The binder covers a surface of catechol 2,3-dioxygenase from Micromonosporaceae where a helix runs out into a loop, flanked by another helix and neighbouring loops. The binder is an antibody Fv. All structures and binding effects described here, however plausible, are computed predictions rather than measurements.

Target: MAVQLNHTIVHTRDKRRSAQFLVQLLGLAQPTEYGPFLVVHVANDVSLDFVDDPGTIQPQHYAFLVTEKEFDQIFERIKAQGLTYWADPFHRRPGRINTNDGGRGVYWADPDGHNLEIITRPYGG

Starting design: VH: EVQLVQSGPELKKPGASVKVSCKASGYDSTDSLINWVRQAPGQGLEWMGWISAALDETTYADDFKGRFVFSLDTSVSTAYLQISSLKAEDTAVYYCERRYDEDNWGQGTLVTVSS VL: DIQVTQSPSSLSASVGDRVTITCITSTDTYNYINWYQQKPGKVPKLLISGKNVLQPGVPSRFSGSGSGTDFTLTISSLQPEDVATYYCLQVENFIRTFGQGTKVEIK

A model of the two together, with the target as the first chain:
């Protein structure tokens, strides 16, 4: 069995708002409670575990591999929510998506400034 | 470049119906989410709701549930706003809008309702 | 129940003046606030998204700032072509709420 990422912790000012924000945009199942965490499951048995953090939150990057149909749906929700989105991770190309690596990609920010991304093809292959 | 071209102005009597069209020229059925926005004469912007083929969803603002119906005909890249049982207070400019590479507004359709 | 209040409702200023427009929301926006410009007889145009992200082609004299429920659009040096009505927009749970608008004129 190869080493697999199983979960990561997402630090938030408000775990309920941040977890709900993600599941609404990505079209995921509602978060489940586990101790201090709200747990969001993605495919391949990985979860994002949202926790309240009273300290300074350092922005992190979370990228999700999606199908072309899922990209269309998620991008429509990003636009319906009126969010700013960018073609690049450094937020230099607002209002654009990219076609890097032969697929599509787009970035947006969550309520705590975490840099979210969807891509339809993995980069680097 | 994508442009949103709306149908021309309409003059209607109270109780009639109107159907405003919003055609995307150039390209892109995959980016079909269309917002509708109303602006009564001398007034501000009022969001009416949106429709999306990709989500297979329609959302109406509370004040626009009932007499206002959005629809799409994706075969001709056209969105429609239908208003039934027209009232004098429906007199306004109606805009369609979507964001693609940049925000994109139709030119507006003036609907005038008078007896 | 989301409310978005702009102030002032109108203002008149000289060319070169610094102009500020305030947008106050009833709930924390988490910086998800947009600003639109509508020139007389024209369609609305997005100027700033996400509180402070200037859209392509928008002059650098426009800027946005604020946090929480208080947001500001600033025109650092008013120009004749800036005569317009300005709207802020909050989006929450896919519901869009415009402020009532601020009309800017040259005296």
């Amino acid at each position: 069995m190869a080493v697999q990422l199983n979960h990561t912790i997402v630090h938030t000012r408000d775990k309920r708002r941040s977890a709900q924000f993600l599941v609404q945009l990505l079209g995921l199942a509602q978060p489940t409670e586990y101790g201090p965490f709200l747990v969001v499951h993605v495919a391949n048995d990985v979860s994002l575990d949202f926790v309240d953090d009273p300290g300074t939150i350092q922005p992190q990057h979370y990228a999700f591999l999606v199908t072309e149909k899922e990209f269309d749906q998620i991008f429509e929700r990003i636009k319906a929510q009126g969010l700013t989105y960018w073609a690049d991770p450094f937020h230099r190309r607002p209002g654009r998506i990219n076609t890097n690596d032969g697929g599509r990609g787009v970035y947006w920010a969550d309520p705590d400034g975490h840099n979210l991304e969807i891509i339809t093809r993995p980069y680097g292959g | 470049e994508v442009q949103l071209v709306q149908s021309g102005p309409e003059l209607k009597k109270p109780g009639a119906s109107v159907k405003v069209s919003c055609k995307a020229s150039g390209y892109d059925s995959t980016d079909s989410l269309i917002n509708w926005v109303r602006q009564a004469p001398g007034q501000g912007l009022e969001w009416m709701g949106w429709i999306s083929a990709a989500l297979d969803e329609t959302t109406y603002a509370d004040d626009f549930k009932g007499r206002f119906v959005f629809s799409l005909d994706t075969s001709v890249s056209t969105a429609y706003l239908q208003i039934s049982s027209l009232k004098a207070e429906d007199t306004a400019v109606y805009y369609c809008e979507r964001r693609y590479d940049e925000d994109n507004w139709g030119q507006g359709t003036l609907v005038t309702v008078s007896s | 129940d989301i409310q978005v209040t702009q102030s002032p409702s109108s203002l008149s200023a000289s060319v070169g003046d610094r102009v500020t427009i305030t947008c106050i929301t009833s709930t924390d926006t988490y910086n998800y606030i947009n600003w639109y410009q509508q020139k007389p007889g024209k369609v609305p145009k997005l100027l700033i998204s996400g509180k402070n992200v200037l859209q392509p082609g928008v002059p650098s004299r426009f800027s946005g700032s604020g946090s929480g429920t208080d947001f500001t659009l600033t025109i650092s040096s008013l120009q004749p072509e800036d005569v317009a009505t300005y709207y802020c927009l909050q989006v929450e749970n896919f519901i869009r709420t415009f402020g009532q608008g601020t009309k800017v004129e040259i005296k």

Binder residues are marked HC (heavy chain) or LC (light chain), and unmarked residues belong to the target. Numbering is sequential along each chain and follows no antibody scheme. Each variant is made from the baseline, the best design so far.

## Variant 1: LC S49G, LC F94I

LC S49, in the framework, hydrogen-bonds to T84. LC F94, in CDR-L3, lies across both helices, touching Q24, L25, R77, A80 and Q81. As a result of the two replacements, predicted affinity decreases sharply.

Glycine only grazes T84, and isoleucine reaches just A80. The missing hydroxyl, the missing ring or both may be responsible.

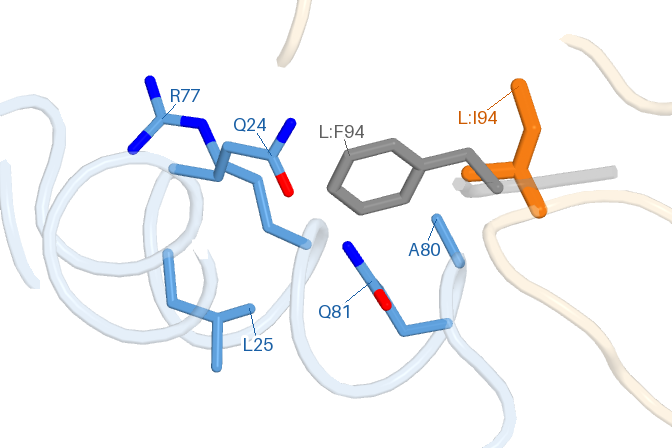
LC F94I beside Q24, L25, R77, A80 and Q81, with the old side chain gray, the new one orange and target residues blue. Only one of the repeated predictions is pictured each time, with dashes for its possible hydrogen bonds; the description keeps to bonds found in a majority of the models.

## Variant 2: LC S49K

This replacement alters only the serine that bonds to T84. In the presence of LC S49K, modelled binding appears greatly diminished.

Lysine loses that bond and merely brushes G82, while HC R99 and LC Y32 lose hydrogen bonds to the target backbone. A long, charged side chain probably fits poorly here and shifts the binder.

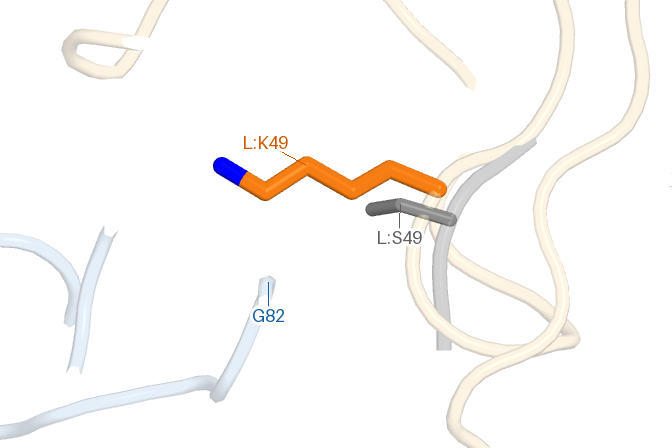
LC S49K near G82, with the old binder laid onto the new pose.

## Variant 3: LC Y32F, LC F94T

LC Y32, in CDR-L1, rests against F21, L83 and P111 and bonds to the backbone of A109 and D110. LC F94 spans the helices. The pair of replacements is a large predicted loss for binding.

Phenylalanine keeps only L83, and threonine only A80. As in variant 1, shrinking LC F94 strips away packing, though its share of the loss is not isolated.

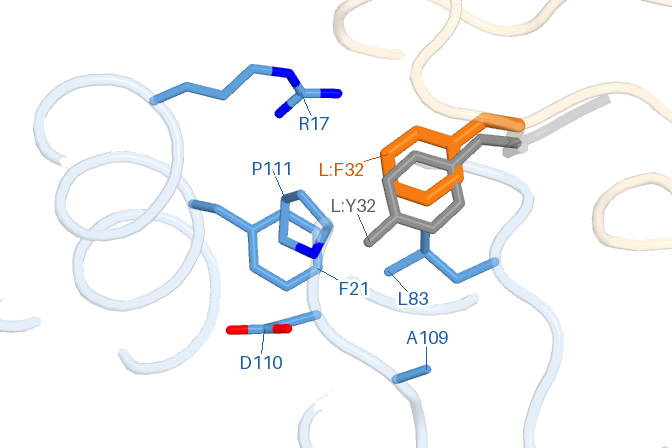
LC Y32F with F21, L83, A109, D110 and P111.

## Variant 4: HC L55G, HC D101M, LC Y32F

HC L55, in CDR-H2, lies along Q73, E76 and R77. The backbone of HC D101, in CDR-H3, bonds to target R96, and LC Y32 meets F21, L83 and P111. This set is worth a look, because it is predicted to impair binding severely.

No reliable pose emerges, so the new contacts are unknown. Removing leucine from the helix surface is one possible cause.

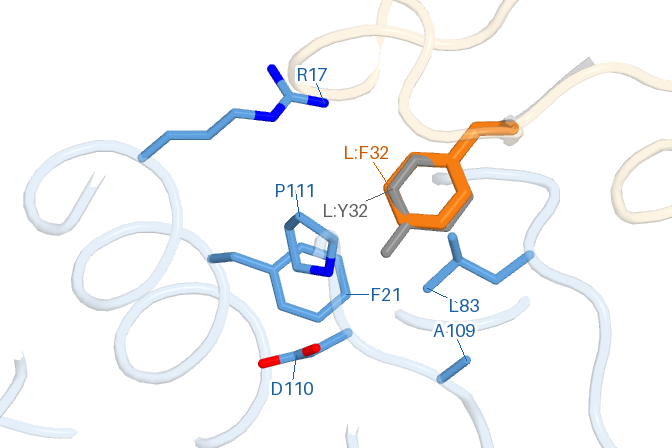
LC Y32F among R17, F21, L83 and P111.

## Variant 5: LC N31I

LC N31, in CDR-L1, has no persistent contact with the target. Carrying LC N31I, the binder is improved in predicted binding and becomes the baseline.

Isoleucine makes no lasting contact at this stage either, and neighbouring LC Y32 loses its hold on A109, D110 and P111. These contacts do not explain the gain.

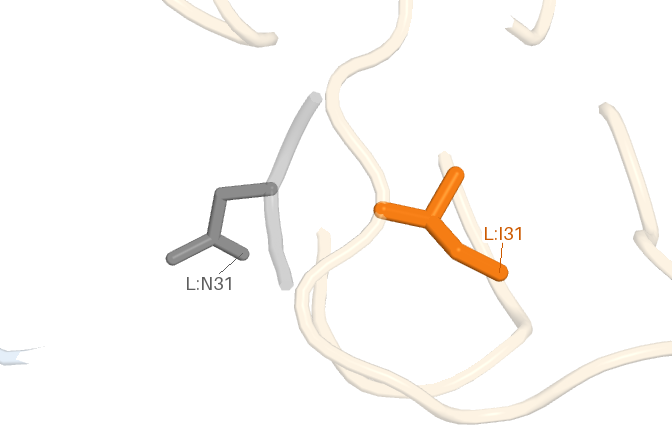
LC N31I, with the old binder laid onto the new pose and no target residue close enough to draw.

## Variant 6: LC Y30V, LC S49Y

LC Y30, in CDR-L1, leans on R17, and LC S49 bonds to T84. The computed call on this pair: much worse.

Valine loses R17, while tyrosine only skims T84, P94 and G95. Hydrogen bonds from LC N34 to G82 and LC G50 to T84 also vanish, suggesting that the bulky ring pushes the light chain off the loop.

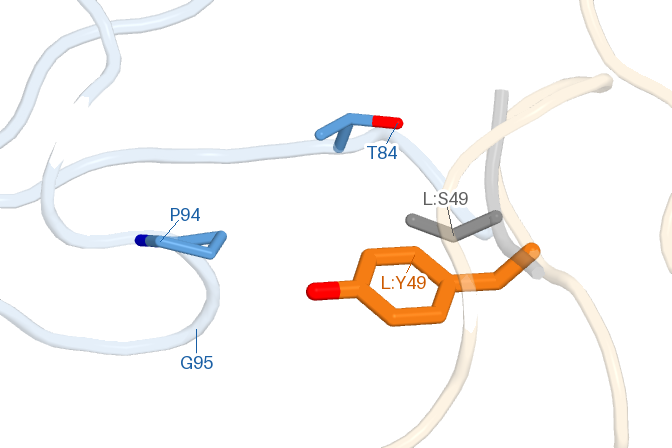
LC S49Y beside T84, P94 and G95.

## Variant 7: HC L33M, HC L55G, HC Y100F

HC L33, in CDR-H1, touches A80 and bonds through its backbone to E76. HC L55 covers the same helix, while HC Y100, in CDR-H3, meets F75 and Y85. As a result of these replacements, expected affinity falls steeply.

The binder cannot be placed with confidence. Variant 4 shares both this behaviour and HC L55G, which casts suspicion on the glycine without proving it responsible.

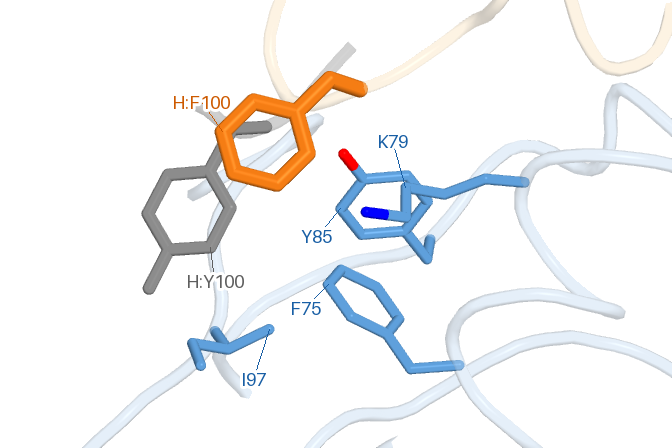
HC Y100F with F75, K79, Y85 and I97.

## Variant 8: HC D31S, HC D101E, LC Q55M

HC D31, in CDR-H1, grazes E76, and HC D101 now only brushes G95. LC Q55, in CDR-L2, has no stable contact. In the presence of all three replacements, modelled binding appears enhanced, and they join the baseline.

Glutamate lies against target R96 and bonds to it through its own backbone. Serine lightly touches E76 and K79, as methionine does G95. Removing a negative charge near E76 may help, as may the longer reach of glutamate, but their effects cannot be separated.

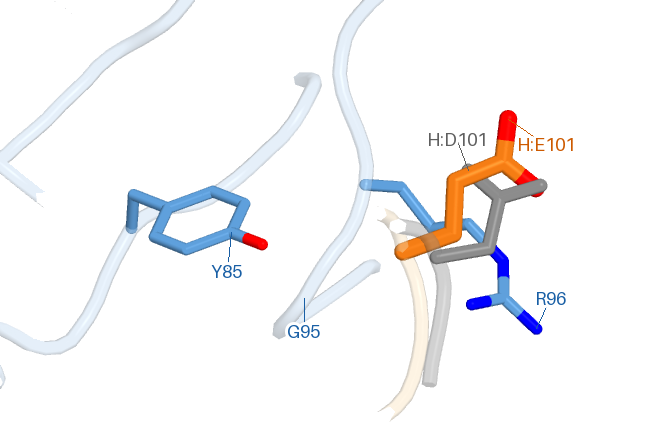
HC D101E beside target Y85, G95 and R96.

## Variant 9: HC L33R, LC G50Y, LC R96V

HC L33 touches A80, the backbone of LC G50 in CDR-L2 bonds to T84, and LC R96 in CDR-L3 bonds to the backbone of K79 and A80. The combination is a large loss for predicted binding.

The new arginine forms a salt bridge with E76 and tyrosine adds packing against T84, but valine loses contact and HC S52 no longer bonds to E76. Arginine suits the exposed carbonyls at a helix end, so losing LC R96 may outweigh the additions.

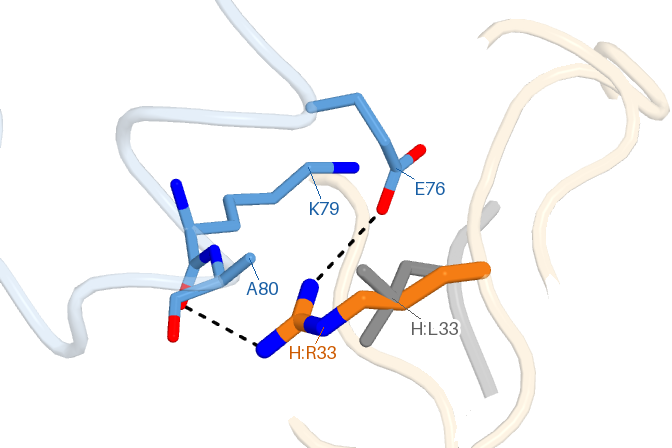
HC L33R with E76, K79 and A80.

## Variant 10: LC Y32R, LC S49W, LC N93Y

LC Y32 now just reaches P111, LC S49 holds T84, and LC N93, in CDR-L3, bonds to Q24. These replacements merit a look, because they strongly impair computed binding.

Arginine settles against G82 and L83, and tryptophan against T84, Y85 and G95, while tyrosine makes only glancing contacts. The added packing apparently cannot make up for the hydrogen bonds lost at T84 and Q24.

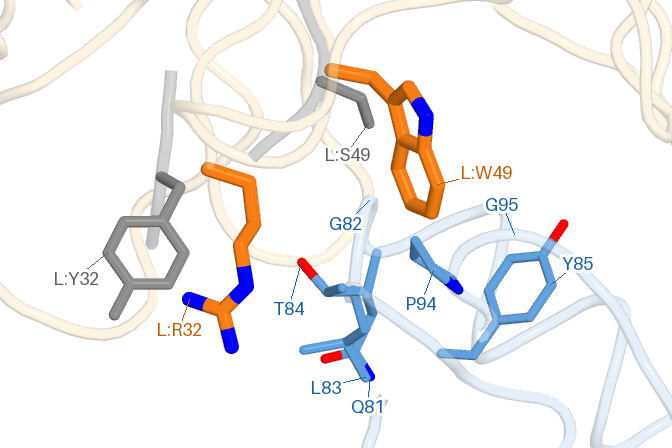
LC S49W and LC Y32R near G82, L83, T84, Y85 and G95, with the old binder laid onto the new pose.

## Variant 11: HC D28T

HC D28, in CDR-H1, makes no sustained contact. Carrying HC D28T, the binder is essentially unchanged in predicted binding, and the baseline stands.

Threonine also stays clear of the target, which probably explains the tolerance.

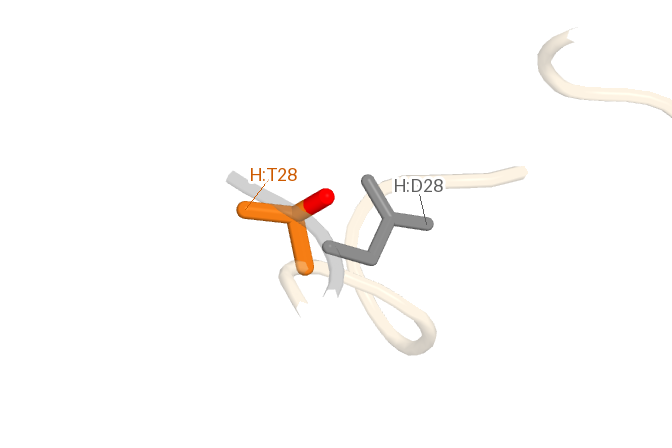
HC D28T, with no target residue near enough to draw.

## Variant 12: LC V53W, LC F94W

LC V53, in CDR-L2, nestles against T84, W86 and P94, while LC F94 touches Q24, R77, A80 and Q81. The predicted call on the two tryptophans: far worse.

LC W53 retains only P94, and LC W94 loses Q24. The larger side chains reach less of the target, suggesting that one or both are oversized.

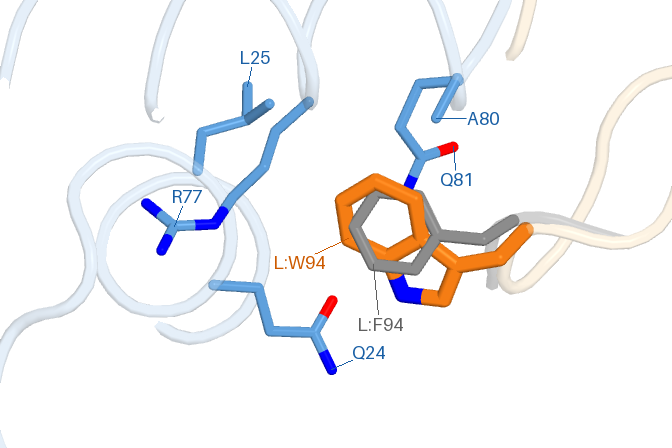
LC F94W beside Q24, L25, R77, A80 and Q81.

## Variant 13: HC R99Y, LC T29N, LC S49L

HC R99, in CDR-H3, contacts K79 and Y85. LC T29, in CDR-L1, brushes R17, and LC S49 holds T84. As a result of these replacements, predicted affinity decreases.

Tyrosine preserves the contacts of arginine, and asparagine has no steady partner. Leucine keeps the packing and backbone bond at T84 but cannot supply the side-chain bond, a plausible contributor to the loss.

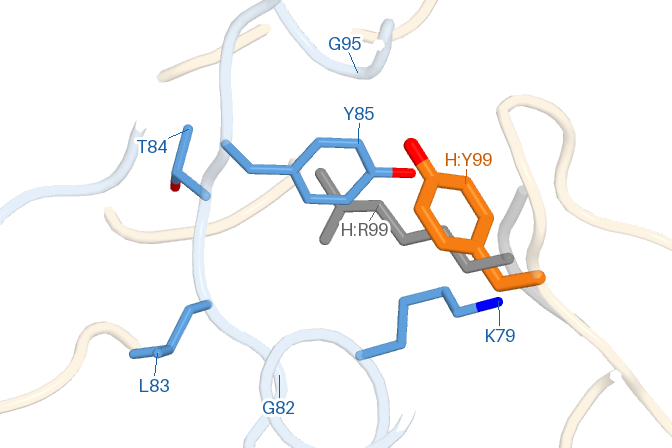
HC R99Y with K79, G82, L83 and Y85.

## Variant 14: HC A54N, LC V53T

HC A54, in CDR-H2, touches E76, and LC V53 meets T84, W86 and P94. In the presence of both replacements, computed binding appears enhanced, and they enter the baseline.

Each new residue keeps the same partners, so the contacts leave the gain unexplained. Compact polar groups may simply suit these partly polar surroundings.

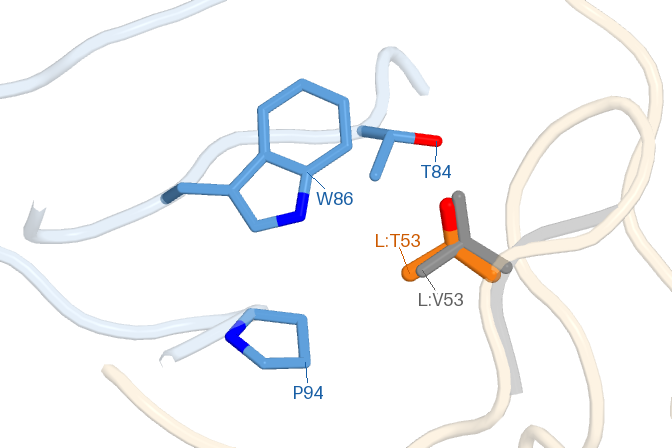
LC V53T against T84, W86 and P94.

## Variant 15: HC D28T, HC R99G, LC Y32G

HC D28 lies off the interface, HC R99 rests on Y85, and LC Y32 now touches F21, Q81 and L83. The set is predicted to be roughly binding-neutral and is not carried forward.

Both glycines give up packing, and threonine makes no contact. Meanwhile HC Y100 gains F75 and LC Y30 gains R17, so neighbouring rings may compensate.

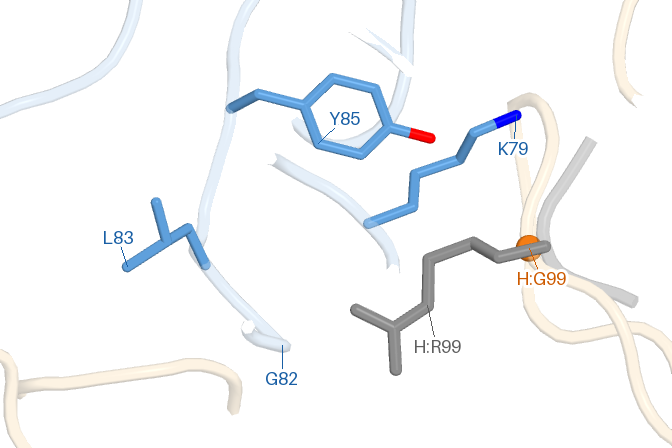
HC R99G near K79, G82, L83 and Y85.

## The resulting design

Variant 14 is the best overall, with predicted binding far better than at the start. It carries HC D31S, HC A54N, HC D101E, LC N31I, LC V53T and LC Q55M.

Final design: VH: EVQLVQSGPELKKPGASVKVSCKASGYDSTSSLINWVRQAPGQGLEWMGWISANLDETTYADDFKGRFVFSLDTSVSTAYLQISSLKAEDTAVYYCERRYEEDNWGQGTLVTVSS VL: DIQVTQSPSSLSASVGDRVTITCITSTDTYIYINWYQQKPGKVPKLLISGKNTLMPGVPSRFSGSGSGTDFTLTISSLQPEDVATYYCLQVENFIRTFGQGTKVEIK

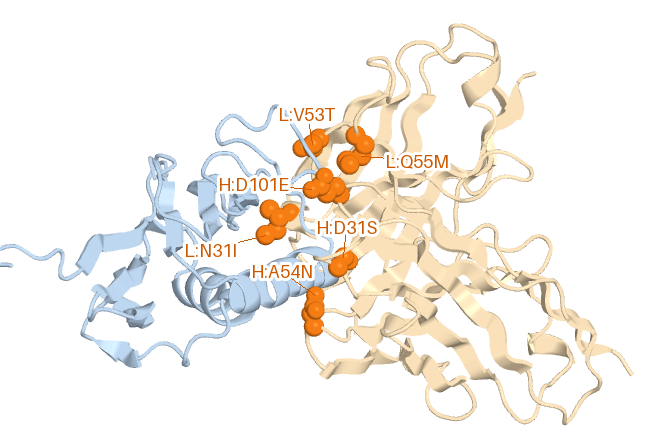
The whole final complex, with the target pale blue, the binder pale orange and side chains that differ from the start as orange spheres.

Along the helix from Q73 to Q81, the predictions favor compact, uncharged polar residues around E76: HC S31, HC S32, HC S52 and HC N54. Beside them, HC L33, HC W50, HC L55 and LC F94 provide hydrophobic cover, while LC R96 and LC N34 donate hydrogen bonds to the backbone where the helix ends.

At the T84 loop they favor small residues, namely LC S49 with its hydroxyl, LC G50 and LC T53. They also favor hydrophobic LC I31, which in the final complex lies against F21, L83, D110 and P111. In that setting, the side chains of HC R99 and LC Y32 appear dispensable.

The predictions argue against replacing LC S49, most directly with lysine. On the weaker evidence of combined replacements, they also disfavor resizing LC F94, reducing HC L55 to glycine, removing LC R96 and crowding the T84 loop with large rings.